# Redesigning a minibinder against a Schaalia cardiffensis protein

The target was a thiamine-binding protein domain-containing protein from Schaalia cardiffensis.

Target sequence: MLLAFAVAPTTTSSAEGAVTSAVARAVKIVRESGLPYETTSMFTTIEGEWDEVMSVVKAATDAVAEVSPRVSLVMKADIRAGRSDEMHGKLERLESAIAELG

Starting 79-residue minibinder: GDDDDDELDEFKRELRKKFKKMAKEYYDYFGKKGDIAAFMFEKEDGIDLVLVFSDDKEDFKELAKKARKLFEESYKLRR

Modelled complex:
Amino acid sequence: MLLAFAVAPTTTSSAEGAVTSAVARAVKIVRESGLPYETTSMFTTIEGEWDEVMSVVKAATDAVAEVSPRVSLVMKADIRAGRSDEMHGKLERLESAIAELG
Amino acid sequence: GDDDDDELDEFKRELRKKFKKMAKEYYDYFGKKGDIAAFMFEKEDGIDLVLVFSDDKEDFKELAKKARKLFEESYKLRR
């Protein structure tokens, strides 16, 4: 699965330096996980199995919570049966058909 | 149904269970102080899950709107 997430102090947290430091702690957790990852200015994307990916997100959330009393988390998971190496997958299909819950 | 359809339905059902459990764990983790929104969008061969959490009600409202809009726009670009 692919999971893109951002965990950070909420906008009501006081220090900008603390925000940058907190985000860096989360990215460090991702780098040390050994999972395939990619970081953009807005999100960090990781690839792996559910338990692997969610464990990293939890650890990253913990790392931010240690330096901020208030946190926000946004994440989007793209989960497809039997797929792997989607980071290289040219996104051959621009994110598949838009699906609404029926 | 079909074996492929049954397999996909089971996959989606298991994902729903995991997602609900995860959403509850985050809600409990934050001491039930924040707001959480969890979205599930079904695709042909998978599911997109979106979770938004914030312990600031105004920030959460804006985050949830942006997440939903970004998600919808991302899928509208797919034709």

The site comprised a target strand, Val71 to Arg80, nearby loops, and a helix carrying Trp50, Met54, Thr61 and Asp62. The binder's second strand paired with that strand, and its first helix lay against the target helix. All structures and changes in binding came from computation, not experiment. Each step made substitutions in the incumbent, the best binder so far.

## Step 1

Met22Gln replaced a residue resting on target Trp50, Met54 and Met75, Tyr29Pro one hydrogen-bonded to target Asp62, and Asp59Tyr one at the interface's fringe. The variant ranked worse. It had no reliable pose, perhaps because proline disrupted the binder's first helix.

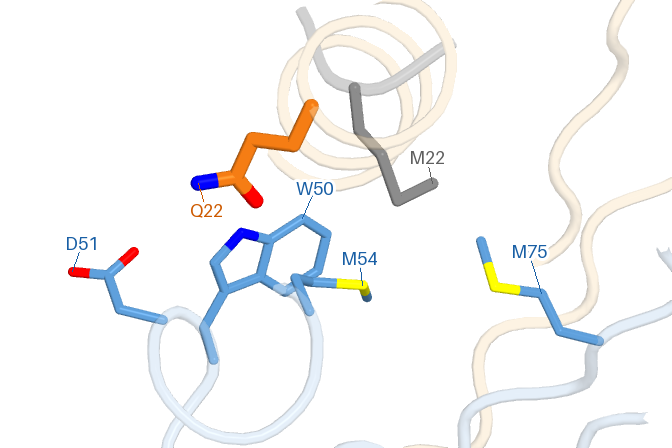
Met22Gln overlaid on the incumbent's pose near target Trp50, Met54 and Met75, with the old side chain gray, the new orange and target residues blue. Only one of the repeated predictions is pictured each time, with dashes for its possible hydrogen bonds; some don't hold up in repeat predictions, and the text doesn't count them.

## Step 2

Tyr29Lys and Lys43Ala altered the partners of target Asp62 and Asp78, respectively, while Tyr75Ile replaced a residue grazing target Lys76. Predicted binding was essentially unchanged. Binder Lys29 formed a salt bridge with target Asp62, which may have compensated for the tyrosine's hydrogen bond. The incumbent stayed.

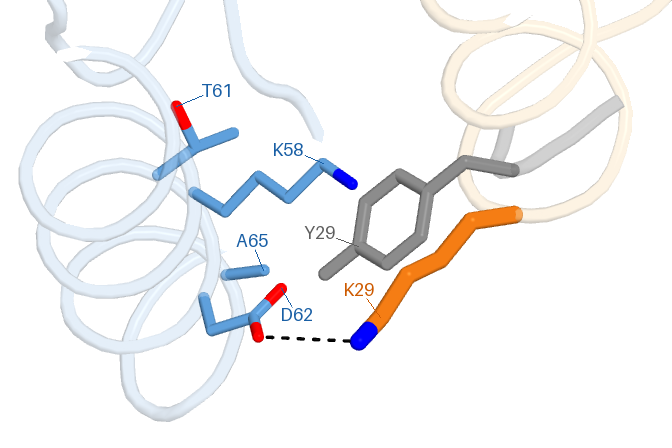
Tyr29Lys beside target Lys58 and Asp62.

## Step 3

Ile47Val and Phe53Ile changed strand residues whose backbones paired with target Ile79 and Leu73; Arg78Asn changed one without a steady contact. Predicted affinity was higher, and all three were carried forward.

Both strand residues kept their backbone bonds and now also packed against their partners, while binder Asn78 brushed target Lys90. Compact, β-branched side chains suit strands and may have fitted better, though no substitution was tested alone.

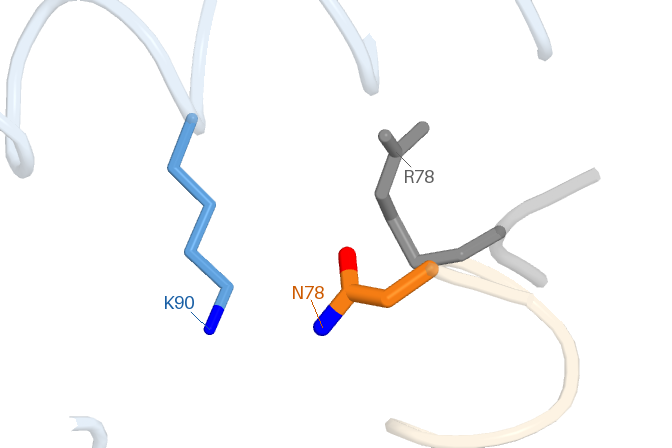
Arg78Asn near target Lys90, with the old binder overlaid on the new pose.

## Step 4

Leu15Thr shortened a side chain touching target Trp50 and Ile79, Lys43Ala removed a positive charge near target Arg80, and Asp55Ser replaced a loop residue salt-bridged to target Arg70. This design ranked higher and became the incumbent.

Binder Ser55 hydrogen-bonded to the backbone of target Val71, and binder Ser54 to target Ser72. Extending the strand pairing plausibly outweighed the looser contact at binder position 15.

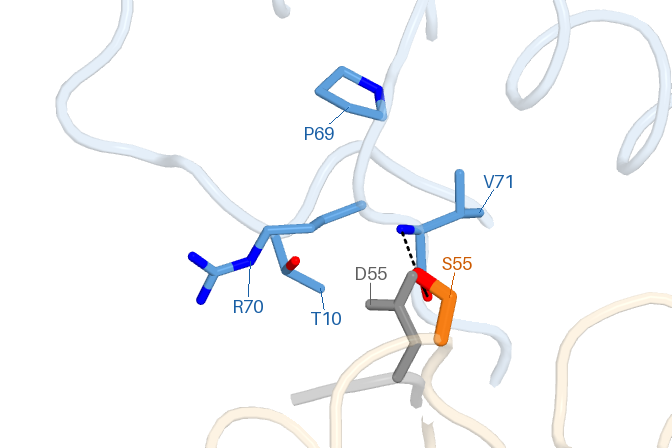
Asp55Ser beside target Arg70 and Val71.

## Step 5

Asp48Asn neutralized a strand residue near target Asp78 and salt-bridged to target Arg80. Ser54Asp replaced the partner of target Ser72, and Tyr75Ile a residue with no lasting contact. Predicted binding was greatly reduced.

Binder Asn48 made only glancing contacts, Asp54 made no steady ones, and Ser55 lost its backbone pairing with target Val71. A carboxylate may have fitted poorly at the strand's end.

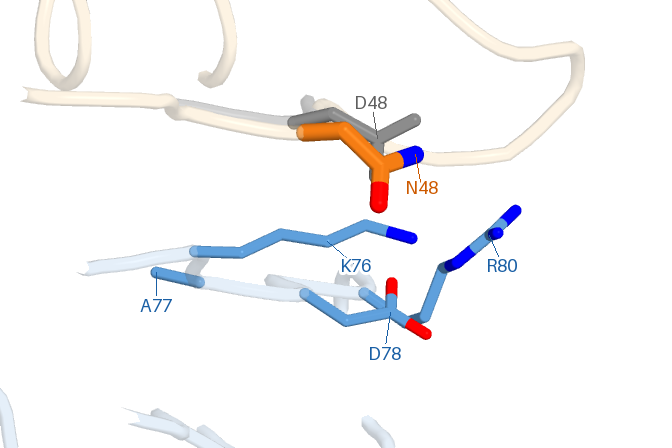
Asp48Asn near target Lys76, Asp78 and Arg80.

## Step 6

Met22Thr shortened a helix residue lying on target Trp50 and Met54, Glu44Lys reversed a charge outside the interface, and Ser54Asp again replaced the partner of target Ser72. The design ranked far lower.

Binder Thr22 hydrogen-bonded to target Trp50, but binder Asp54 lost the serine's contact. Two large drops sharing Ser54Asp cast suspicion on it without isolating it.

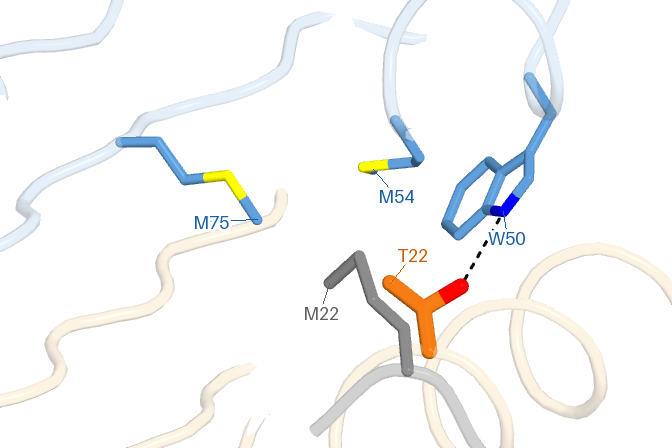
Met22Thr beside target Trp50, Met54 and Met75.

## Step 7

Lys33Asp changed a loop residue without steady contacts, Asp48Asn the neighbor of target Asp78 and Arg80, and Leu63Lys a second-helix residue against target Val74. The variant was predicted to bind better and became the incumbent.

Binder Lys63 packed against target Ser72 and hydrogen-bonded to it. Binder Asn48 gave up a salt bridge but presumably eased repulsion from target Asp78. Either could have helped, and Asp48Asn now seemed an unlikely cause of the drop in step 5.

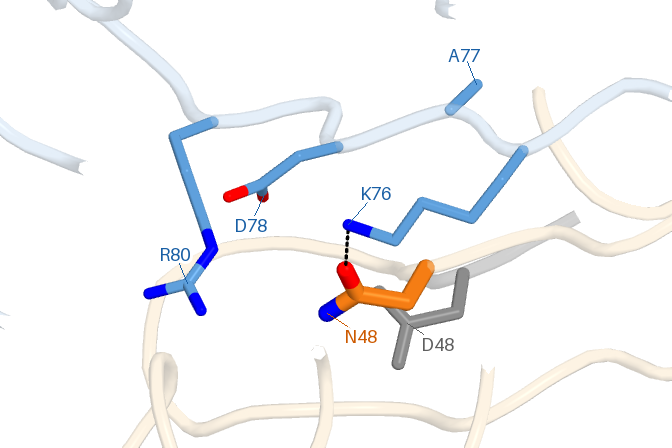
Asp48Asn beside target Asp78 and Arg80.

## Step 8

Phe30Tyr added a hydroxyl to a ring against target Thr61, Val71 and Ser72. Ile53Lys replaced a side chain on target Leu73, and Asn78Tyr one grazing target Lys90. Predicted affinity was much lower.

Binder Tyr30 hydrogen-bonded to target Asp62 but left Val71 and Ser72. Binder Lys53 kept its backbone pairing but lost its packing. The new polar groups probably suited this largely hydrophobic patch poorly.

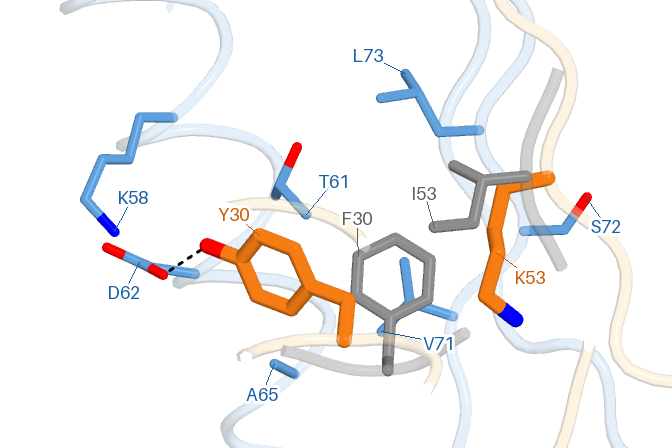
Phe30Tyr and Ile53Lys near target Thr61, Asp62, Val71 and Leu73.

## Step 9

Met22Thr changed the residue on target Met54 and Met75, Tyr29Lys the one touching target Lys58 and Asp62, and Gly34Ser a loop residue with no steady partner. The result ranked lower.

Binder Lys29 again bridged to target Asp62, while binder Thr22 only skimmed the target helix. Since Tyr29Lys had been tolerated in step 2, lost methionine packing seemed the likelier cause.

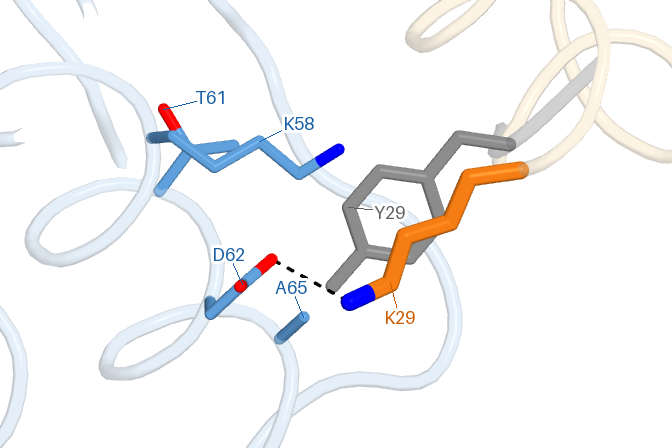
Tyr29Lys near target Lys58, Thr61 and Asp62.

## Step 10

Val52Gln and Ser54Pro altered strand residues against target Val74 and Ser72, while Leu77Ala trimmed one brushing target Leu94. Predicted binding was sharply reduced.

Both strand contacts persisted, but binder Tyr26, Tyr29 and Phe30 each lost one. Proline, which lacks a backbone NH, may have distorted the strand and shifted the neighboring helix.

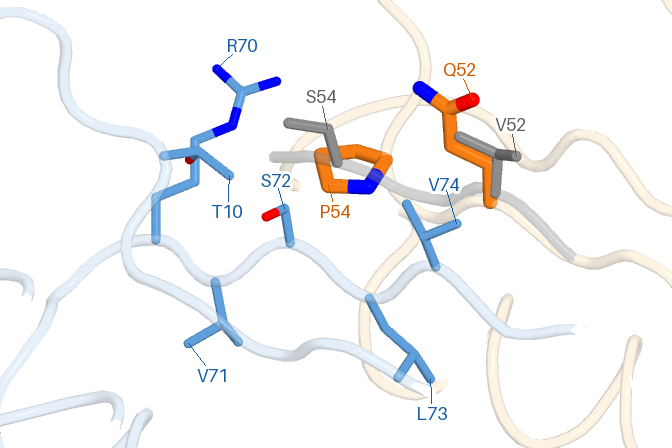
Ser54Pro and Val52Gln beside target Ser72 and Val74.

## Step 11

Tyr26Gln replaced a helix residue nestled against target Lys58, Thr61 and Leu73. Phe19Leu and Asn48Gly changed residues lightly touching target Trp50 and the target strand, respectively. This variant ranked far worse. It could not be placed confidently, so lost aromatic packing and a strand loosened by glycine were only possible explanations.

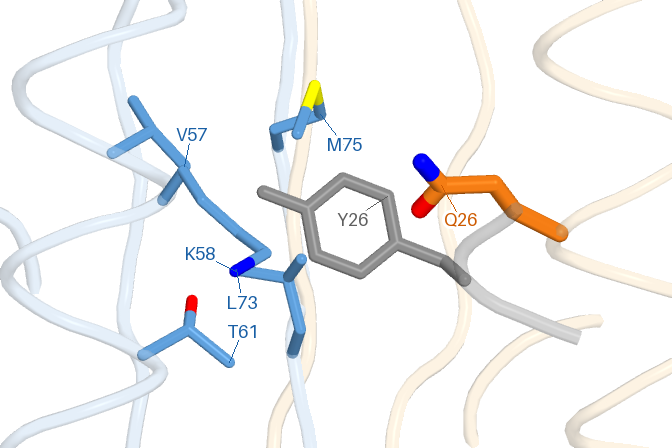
Tyr26Gln overlaid on the incumbent's pose near target Lys58, Thr61 and Leu73.

## Step 12

Phe30Leu replaced the ring on target Thr61, Val71 and Ser72. Ser54Thr and Ser55His enlarged the serines lying along target Arg70 to Ser72. The design was predicted to bind worse.

Binder Leu30 still packed against the target, but Thr54 hardly reached it, and His55 lost the backbone-to-backbone bond with target Val71. Larger residues may have crowded the strand's end.

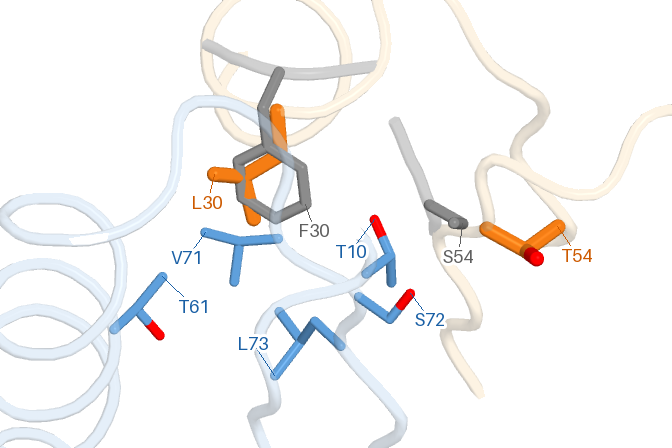
Phe30Leu and Ser54Thr near target Thr61, Val71 and Ser72.

## Step 13

Tyr26Glu put a charge where the ring met target Lys58, Thr61 and Leu73, as did Leu49Arg where leucine met target Trp50, Ala77 and Ile79. Arg79Asn changed the binder's free end. Predicted affinity was far lower. No dependable pose emerged; burying charges in two hydrophobic patches was probably costly.

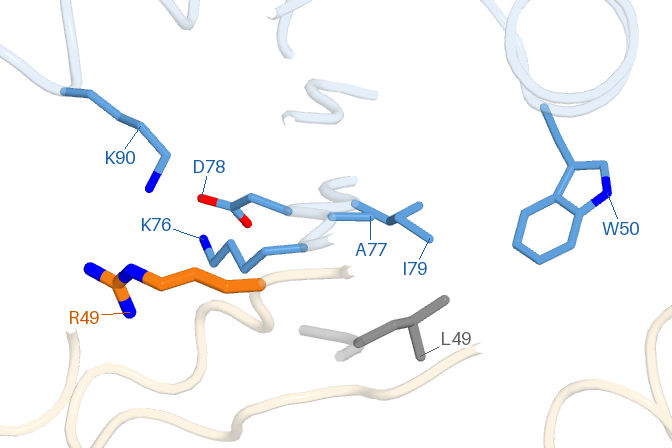
Leu49Arg overlaid on the incumbent's pose near target Trp50, Ala77 and Ile79.

## Step 14

Lys18Arg and Leu49Ala changed two neighbors of target Trp50, and Leu70Ser a residue against target Phe43. The variant ranked about the same and was not kept.

Binder Ala49 retained only its backbone bond. However, binder Arg18 added a salt bridge to target Asp51, Ser70 hydrogen-bonded to target Lys76, and Thr15 and Phe19 of the binder gained packing. These gains may have offset the losses.

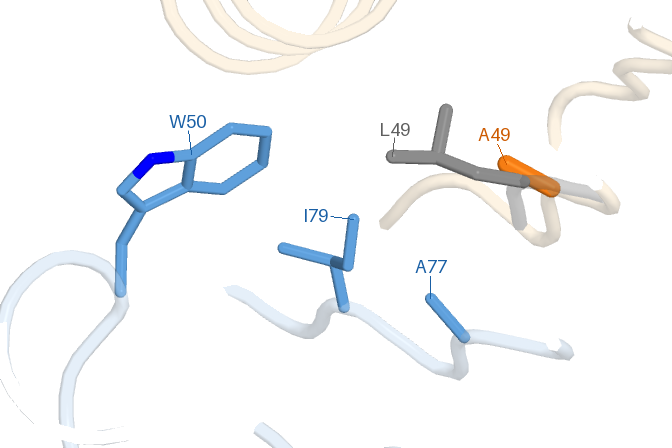
Leu49Ala beside target Trp50, Ala77 and Ile79.

## Step 15

Leu51Met changed the strand residue paired with target Met75. In the second helix, Ala67Ile enlarged a residue grazing target Val74, and Leu70Ala trimmed the one on target Phe43. The design ranked much lower.

Binder Met51 preserved the leucine's contacts, but neither helix position touched the target steadily, and binder Tyr26, Tyr29 and Phe30 lost some packing. Repacking inside the binder may have displaced them.

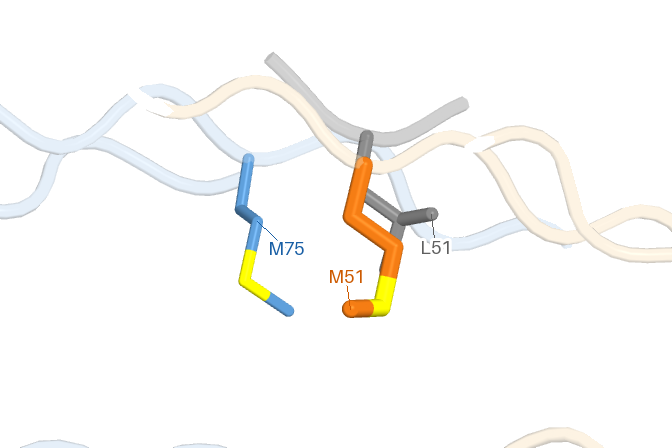
Leu51Met against target Met75.

## Step 16

Lys18Val altered a neighbor of target Trp50, Tyr26Ile the ring spanning target Lys58, Thr61 and Leu73, and Asp56Asn the hydrogen-bond partner of target Thr12. Predicted binding was strongly reduced.

Binder Val18 kept its contact, Asn56 lost its bond, and Ile26 reached only target Leu73. The shorter, β-branched residues likely sacrificed both reach and helix stability.

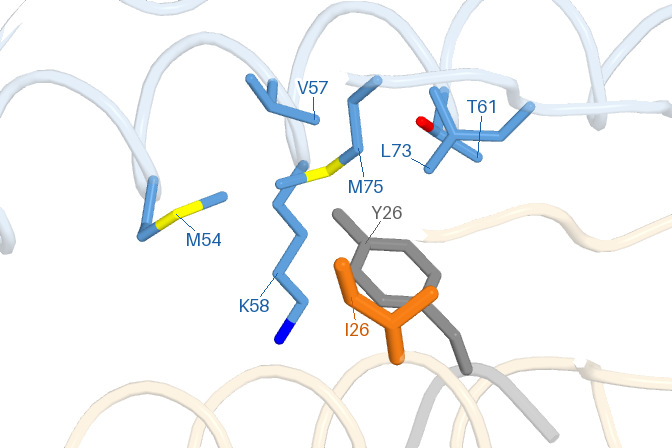
Tyr26Ile near target Lys58, Thr61 and Leu73.

## Step 17

Met22Leu replaced the residue on target Met54 and Met75, Asn48Asp restored a charge near target Asp78, and Ser55Lys changed the partner of target Val71. Predicted affinity was lower.

Binder Leu22 traded target Met75 for Trp50, binder Asp48 regained both its salt bridge and its like-charge neighbor, and binder Lys55 lost the serine's hydrogen bonds. Any of these could have contributed.

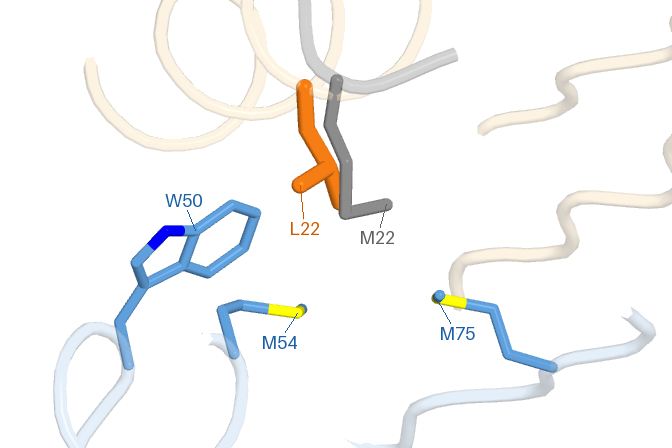
Met22Leu beside target Trp50, Met54 and Met75.

## Step 18

Gly46Trp, Leu49Met and Leu51Tyr all fell on the pairing strand, where glycine skimmed target Ile79 and Arg80 and the leucines covered target Trp50, Met75, Ala77 and Ile79. The variant was predicted to bind much worse.

Backbone pairing survived and binder Trp46 lay against target Arg80, but binder Met49 left target Ile79 and binder Asp45 lost its bridge to target Arg80. The added bulk may have strained the fit.

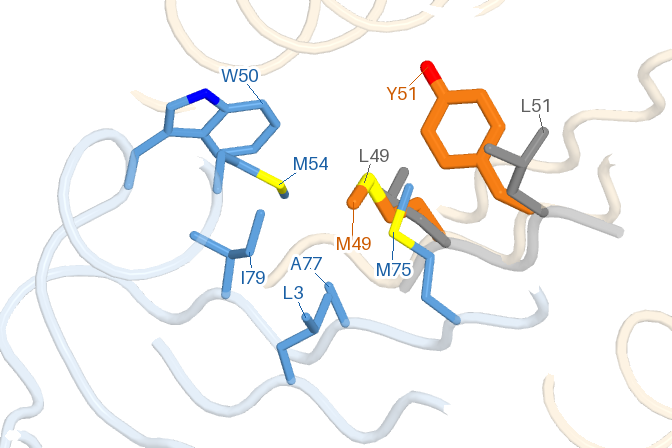
Leu49Met and Leu51Tyr near target Trp50, Met75 and Ile79.

## Step 19

Lys18Phe changed a neighbor of target Trp50, Tyr29Phe the hydrogen-bond partner of target Asp62, and Leu51Ile the residue on target Met75. The design ranked far worse.

Binder Phe18 also reached target Met54, while binder Phe29, lacking a hydroxyl, lost the bond and rested on target Ala65. Binder Ile51 kept its contacts, though Val47 and Leu49 on the same strand lost some packing. These changes did not clearly explain so large a drop.

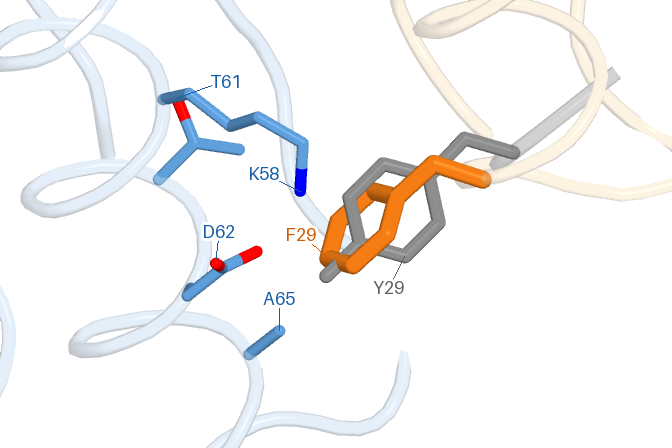
Tyr29Phe near target Asp62 and Ala65.

## The best design

The step 7 design was best overall and ranked far above the start. It carried Leu15Thr, Lys33Asp, Lys43Ala, Ile47Val, Asp48Asn, Phe53Ile, Asp55Ser, Leu63Lys and Arg78Asn.

Final sequence: GDDDDDELDEFKRETRKKFKKMAKEYYDYFGKDGDIAAFMFEAEDGVNLVLVISSDKEDFKEKAKKARKLFEESYKLNR

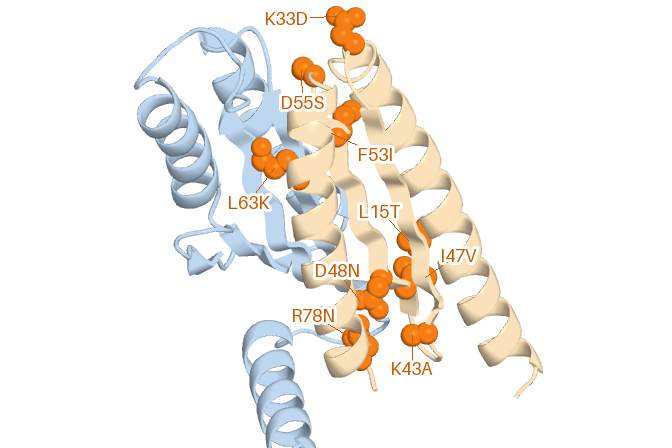
The final complex, with the target pale blue, the binder pale orange and side chains that differ from the start as orange spheres.

## What this target wants from a binder

The predictions favored backbone pairing from target Val71 to Ala81, carried by binder positions 45, 47, 49, 51, 53 and 55. Because substitutions came in groups, the side-chain preferences were inferred. Along this stretch of the binder, they were compact hydrophobic residues at 47 and 53, leucine at 51, serines at 54 and 55, and a neutral residue at 48 beside target Asp78. Binder position 49 suited leucine, though alanine was tolerated alongside other changes.

Next to the strand, the predictions favored binder Met22 against the target's methionines, aromatic Tyr26 and Phe30 around target Thr61, a residue at 29 able to bond with target Asp62, and binder Lys63 reaching target Ser72. They disfavored designs with charges at binder positions 26, 49 or 53, proline in the contacting helix or strand, larger residues at 54 or 55, or replacements for binder Met22, Tyr26 or Leu51.